The target is methylmalonyl-CoA epimerase from a Euryarchaeota archaeon.

Target sequence: MGDVKVDHIGIATKSIKDSSLIWEILGFTDAGQEIVADQGVKVKIYSADQGTKIELLEPLGEETPIGKFIKKRGPGIQQIAISVHDIKRTIIELKKMDIKLINEVPTKGANGNLIAFIHPSSTGGILIELVEENQ

Starting nanobody, numbered sequentially: QVQLQESGGGLVQAGGSLRLSCAASGSIDSIDVIGWYRQAPGKQRELLASIILGDLIIYADSVKDRFTISRDNAKNTVYLQINSLKPEDTAVYYCNSVDIGGNFSVKEYWGQGTQVTVSS

The predicted pose of the binder on its target:
Amino acid sequence: MGDVKVDHIGIATKSIKDSSLIWEILGFTDAGQEIVADQGVKVKIYSADQGTKIELLEPLGEETPIGKFIKKRGPGIQQIAISVHDIKRTIIELKKMDIKLINEVPTKGANGNLIAFIHPSSTGGILIELVEENQ
Amino acid sequence: QVQLQESGGGLVQAGGSLRLSCAASGSIDSIDVIGWYRQAPGKQRELLASIILGDLIIYADSVKDRFTISRDNAKNTVYLQINSLKPEDTAVYYCNSVDIGGNFSVKEYWGQGTQVTVSS
Repeated sequence: MGDVKVDHIGIATKSIKDSSLIWEILGFTDAGQEIVADQGVKVKIYSADQGTKIELLEPLGEETPIGKFIKKRGPGIQQIAISVHDIKRTIIELKKMDIKLINEVPTKGANGNLIAFIHPSSTGGILIELVEENQ
Repeated sequence: QVQLQESGGGLVQAGGSLRLSCAASGSIDSIDVIGWYRQAPGKQRELLASIILGDLIIYADSVKDRFTISRDNAKNTVYLQINSLKPEDTAVYYCNSVDIGGNFSVKEYWGQGTQVTVSS
């Protein structure tokens, strides 16, 4: 399967202001904040030196996707993205081990990276995204 | 618990369009993964489009420019608009949902399917 690393962790929070300080104390670099209006979310990004990102996700309202996540499950990790060297090979190996995928054929995600999702029934209820970076 | 009911299939000529509907018995805006699949005779079921965690939409490359997934939370319905239909799109189309509970229990639900037949 080659080298793997955590690409990012998406964390649903009621308040970026109340949950951001620990990342700064631990030495993450502030990589910006933006409002994604069509998704009703404010996103704060912290980067580690190795490139791993923490994405704090604050809902702009209770009826937004992140607002509903918090209502259903509370604040916490929404998803984990894992970068892999060869996503097609990784999917083949996962299928040999009876690991279920949502999409068995990678699709293009943000920035043109190839992505696939492991079905939560195979992860103990964690939504895991596989990402193959082009570079 | 979620029950899913597809509708909107039928016979259509090549080049035509259909809008498939998936009515859900529970709130669709709380479902972690919801999507559309199809299965043609003698083939494996394939993912067409999915809404993941309420905001990320993915499409299979083969349909990306012709199919659009959307939802209407007030009607508790997910749609698949299927345009520029070709005979190879003939299949049974299924709605699927995956729900993750607070205790990390995972429940997956399938609809009964709706037939789409595209004539040349």

All structures and outcomes here come from computational prediction, and none has been measured.

Q: Binder G54 in CDR2 only grazes target Q39 and P65, while F104 in CDR3 rests on target G125. What does G54->D + F104->Y do?

A: The modelled interface improves, and both mutations are kept. D54 forms a salt bridge with target K68, and Y104 reaches target I126 as well as G125. An acid plausibly suits this lysine-bearing helix, though either mutation could account for the gain.

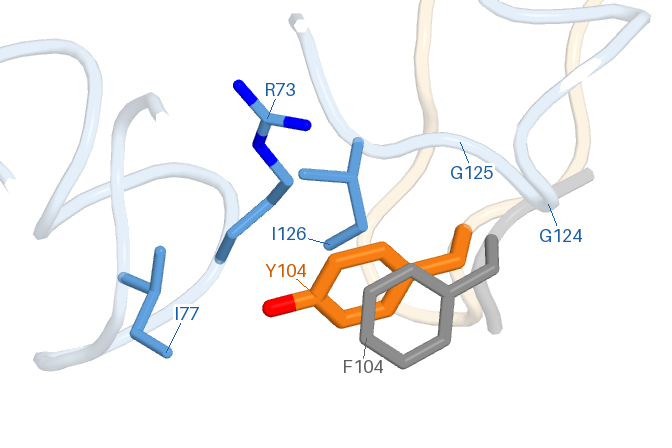
F104->Y near target R73, G125 and I126, with the old side chain gray, the new one orange and target residues blue. Dashes in these pictures mark polar contacts in a single prediction; only those that persist from model to model count as bonds in the text.

Q: Binder V33 in CDR1 touches target I102, and L56 in CDR2 lies against target F117. How does V33->I + L56->R fare?

A: This variant is predicted to bind better and becomes the best design so far. The longer I33 adds target P120, while R56 retains the F117 contact and pairs with target E129. Arginine may fit because its hydrocarbon stem can cover a ring while its tip meets an acid, but its contribution is not isolated.

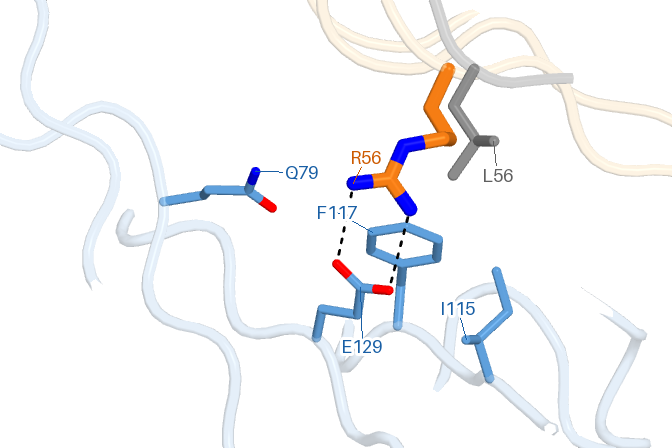
L56->R beside target I115, F117 and E129.

Q: In the binder's CDR2, D55 contacts target P65, and I58 contacts target N103 and F117. What follows from D55->R + I58->F?

A: The modelled interaction gets much weaker, so neither is kept. R55 hydrogen-bonds to the backbone of target D38, and F58 adds target I102 and T107. However, binder L47, L53 and D54 lose their packing against target I102, Q78 and P65, respectively. The larger side chains may be displacing their neighbours.

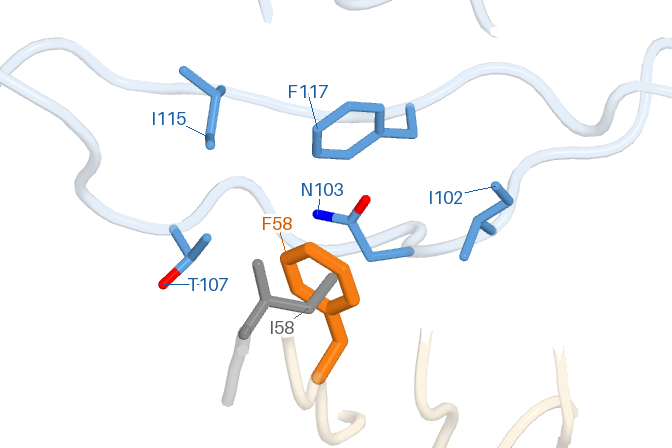
I58->F among target I102, N103, T107 and F117.

Q: Binder I33 meets target I102 and P120, L53 in CDR2 meets target Q78 and L127, and D99 in CDR3 pairs with target K72. What about I33->W + L53->I + D99->W?

A: Predicted binding is far worse, and the variant is dropped. It cannot be placed reliably on the target, so its contacts are unknown. Adding two bulky rings while removing an acid could disrupt both fit and charge pairing.

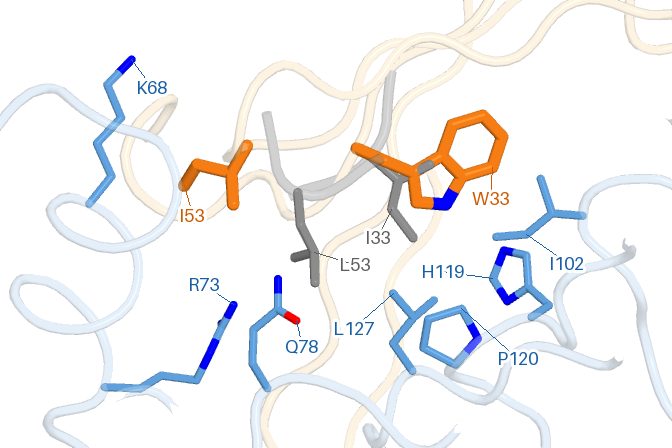
I33->W + L53->I laid onto the earlier design's pose, near target Q78, I102, P120 and L127.

Q: Binder D54 and R56 form salt bridges with target K68 and E129, respectively. What happens with D54->G + R56->E?

A: The modelled interface deteriorates sharply, and D54 and R56 stay. Glycine cannot pair with target K68, and binder D29 also loses its bridge to that lysine. E56 still touches target F117 but brings a negative charge close to E129. Lost attraction and added repulsion probably combine.

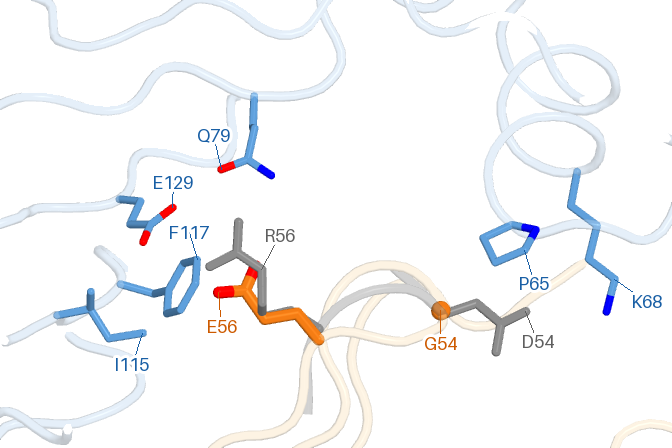
D54->G + R56->E with target P65, K68, F117 and E129.

Q: Binder I52 in CDR2 sits against target F117 and L127, and Y104 against target G125 and I126. How does I52->F + Y104->W compare?

A: It is expected to reduce affinity greatly and is set aside. Both positions keep their partners, and W104 adds target R73, but binder L53 loses target Q78 and L127, and D54 leaves target P65. A ring at 52 might shift CDR2, although the tryptophan could also contribute.

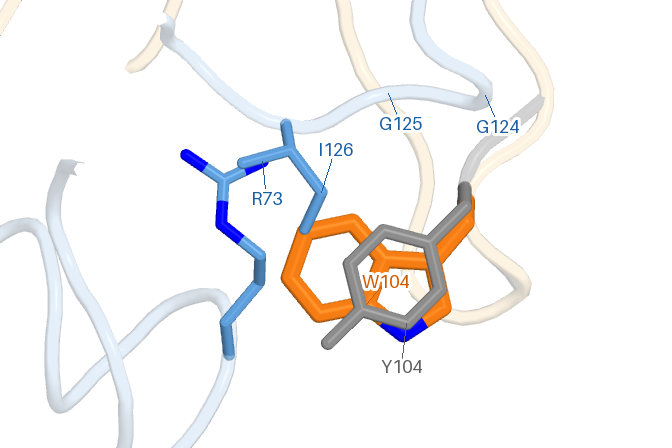
Y104->W next to target R73, G125 and I126.

Q: Binder I31 in CDR1 and G102 in CDR3 make no consistent target contact, while D55 touches target P65. What comes of I31->F + D55->S + G102->S?

A: The modelled interaction gets stronger, and all three carry forward. F31 still has no stable partner, S55 stays on target P65, and S102 just brushes target K72 and R73. These contacts do not explain the gain.

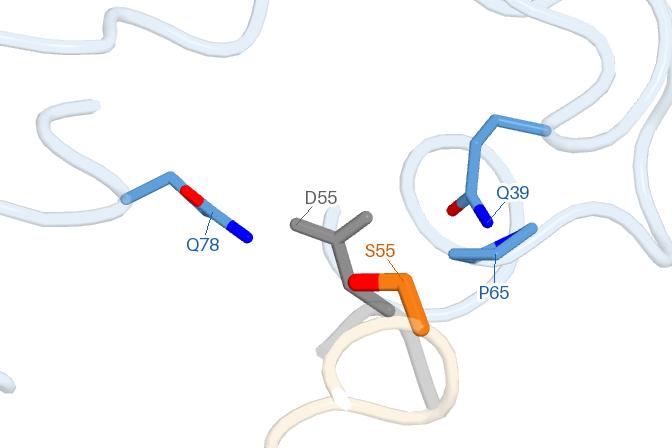
D55->S near target Q39, P65 and Q78.

Q: Binder S55 rests on target P65, and I58 on target N103 and F117. What is the effect of S55->Q + I58->F?

A: This variant is predicted to bind much worse and is discarded. Q55 hydrogen-bonds to target Q39 and F58 reaches target T107, yet binder R56 loses its bridge to target E129, and L47 and L53 lose some packing. The new contacts seem to cost more valuable ones.

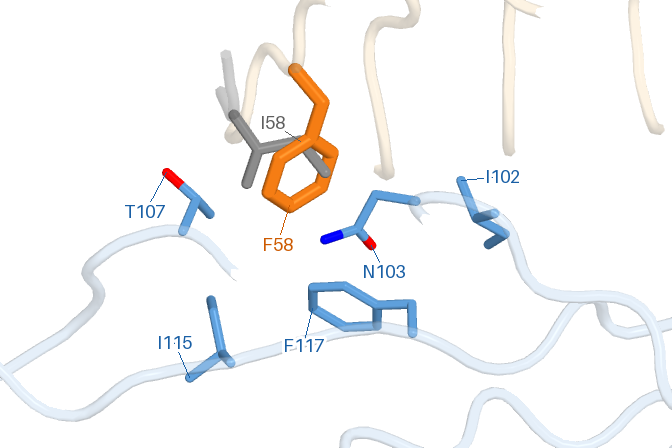
I58->F beside target N103, T107 and F117.

Q: Binder L53 lies against target Q78 and L127, and S102 skims target K72 and R73. Where does L53->N + S102->G lead?

A: Predicted binding is about the same, and the best design so far stands. N53 makes only faint contact with target P65, Q78 and L127, while G102 skims the same residues as serine. This suggests that neither original side chain is essential, unless the two effects cancel.

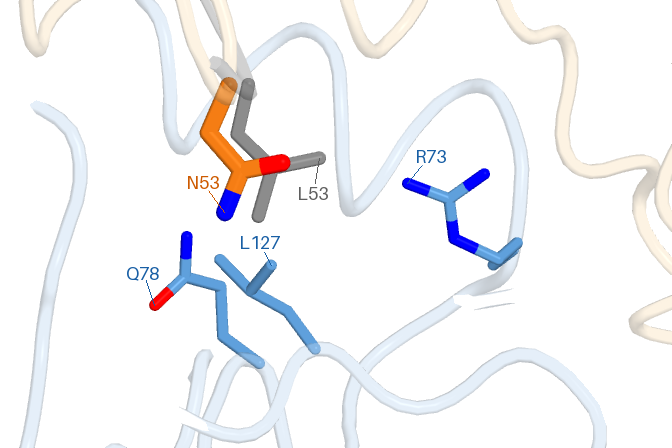
L53->N with target R73, Q78 and L127.

Q: Binder I52 contacts target I102, F117 and L127, and L53 contacts target Q78 and L127. In CDR3, E108 pairs with target K100 and hydrogen-bonds to target H119. What does I52->T + L53->M + E108->L do?

A: Expected affinity falls steeply, so none is kept. With no dependable placement of the binder, any explanation is tentative. Threonine offers the target's hydrophobic patch less nonpolar surface, and leucine cannot replace the glutamate's polar bonds.

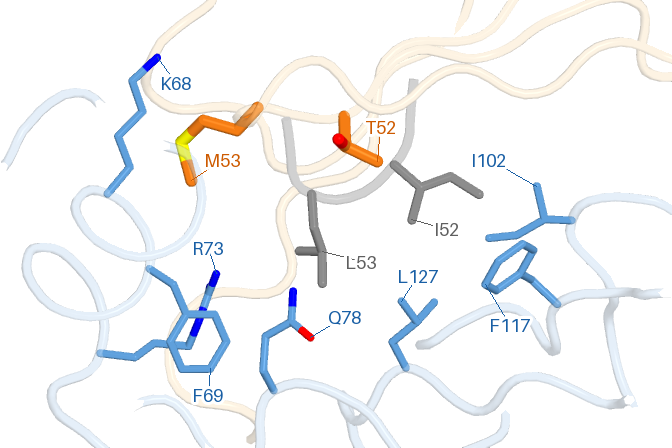
I52->T + L53->M laid onto the earlier design's pose, near target Q78, I102, F117 and L127.

Q: Binder S55 touches target P65, and V106 in CDR3 touches target P120 and S121. How does S55->Y + V106->T turn out?

A: The modelled interface deteriorates greatly, and the pair is dropped. Y55 gains packing and a backbone hydrogen bond with target Q39, and T106 keeps the valine's partners, but binder E108 loses its hydrogen bond to target H119. Bulk at 55 or a hydroxyl against nonpolar target P120 may be responsible.

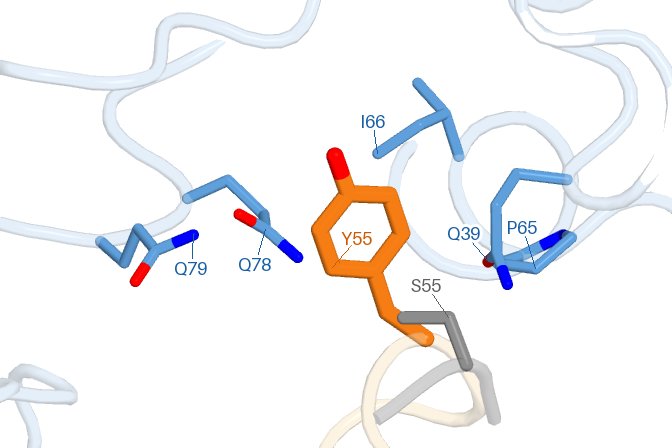
S55->Y beside target Q39, P65 and I66.

Q: Binder D32 in CDR1 forms salt bridges with target K72 and R73. I100 in CDR3 makes backbone hydrogen bonds with both and contacts target P120 and G125. What about D32->V + I100->V?

A: The variant is predicted to bind worse and is not adopted. V32 only grazes target R73 and P120, and V100 keeps its packing but loses the hydrogen bonds. Taking polar partners from these basic target residues is the likely cost.

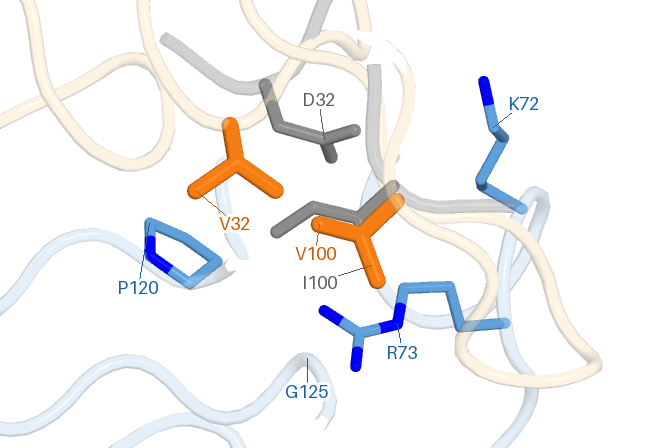
D32->V + I100->V with target K72, R73, P120 and G125.

Q: Binder I52 covers target I102, F117 and L127, while R56 engages target F117 and E129. What results from I52->Y + R56->L?

A: A much weaker modelled interaction leaves the best design so far unchanged. Y52 hydrogen-bonds to target Q78 but gives up I102 and F117, and L56 cannot pair with target E129. Both the lost hydrophobic packing and the missing salt bridge may matter.

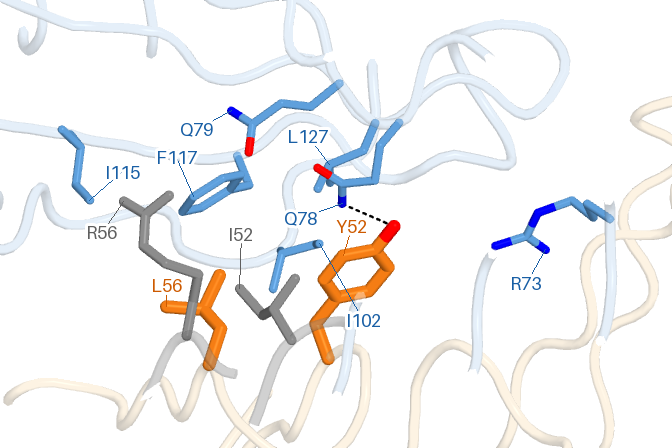
I52->Y + R56->L among target Q78, I102, F117 and L127.

Q: Binder I33 touches target I102 and P120, I58 touches target N103 and F117, and I100 engages target K72, R73, P120 and G125. How does I33->L + I58->F + I100->F fare?

A: It is expected to reduce affinity severely, and the isoleucines stay. L33 trades target P120 for H119, F58 adds target I102 and T107, and F100 retains only target P120. Binder framework residue L47 loses target I102 and N103. The rings may force the binder to sit differently.

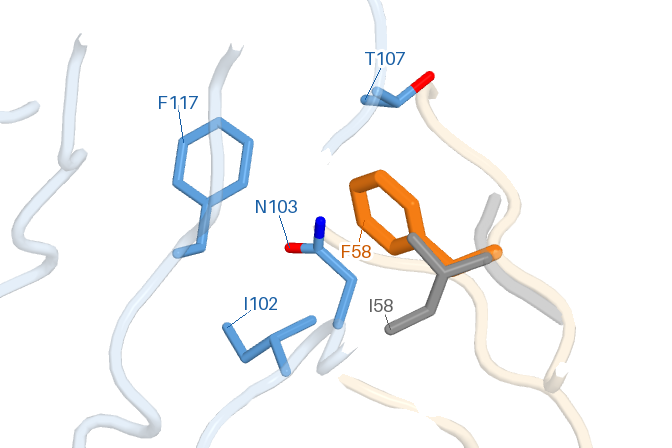
I58->F near target I102, N103, T107 and F117, with the old binder laid onto the new pose.

Q: Binder D54 contacts target P65 and K68, and I58 contacts target N103 and F117. What happens with D54->G + I58->F?

A: Binding is predicted to be far worse, so neither is retained. G54 has no lasting target contact, F58 swaps target F117 for T107, and binder R56 loses its bridge to target E129. Every variant containing F58 fares much worse, which suggests the ring fits poorly, though it is never tested alone.

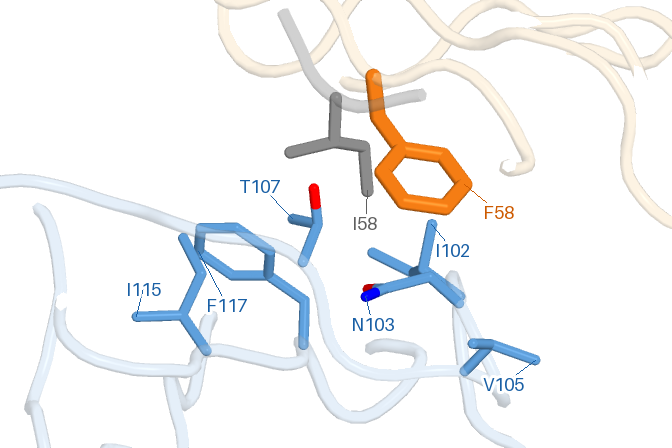
I58->F alongside target N103, T107 and F117.

The best design overall carries I31->F + V33->I + G54->D + D55->S + L56->R + G102->S + F104->Y. It is predicted to bind far better than the start, and its interface is modelled with confidence.

Final sequence: QVQLQESGGGLVQAGGSLRLSCAASGSIDSFDIIGWYRQAPGKQRELLASIILDSRIIYADSVKDRFTISRDNAKNTVYLQINSLKPEDTAVYYCNSVDIGSNYSVKEYWGQGTQVTVSS

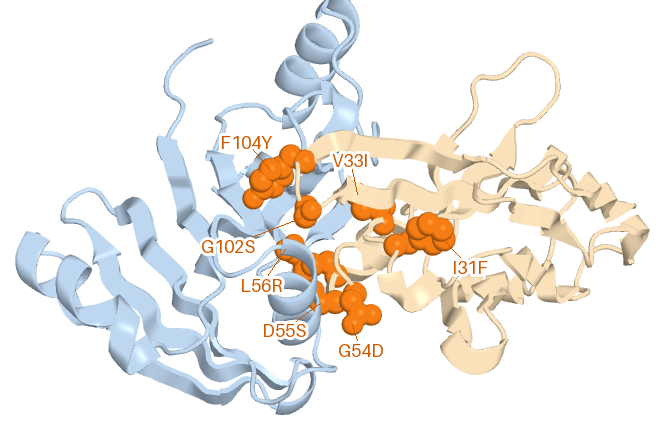
The whole final complex, with the target pale blue, the binder pale orange and side chains that differ from the start as orange spheres.

Against this target, the predictions favor matched charges around a compact hydrophobic centre. Binder acids D29 and D54 face target K68, D32 faces target K72 and R73, D99 faces target K72, and E108 faces target K100. Position 56 appears best served by arginine, which meets both target F117 and E129.

At the centre, the predictions favor aliphatic side chains at binder 33, 52, 58, 100 and 106, covering target I102, F117, P120 and L127. Serine at binder 55 and tyrosine at 104 fit alongside them, while 53 and 102 seem more tolerant. Because mutations are always tested together, the cautions are inferences: avoid removing the salt bridges, enlarging 55, or placing aromatic rings at 33, 52, 58 or 100, even where a larger side chain offers new contacts.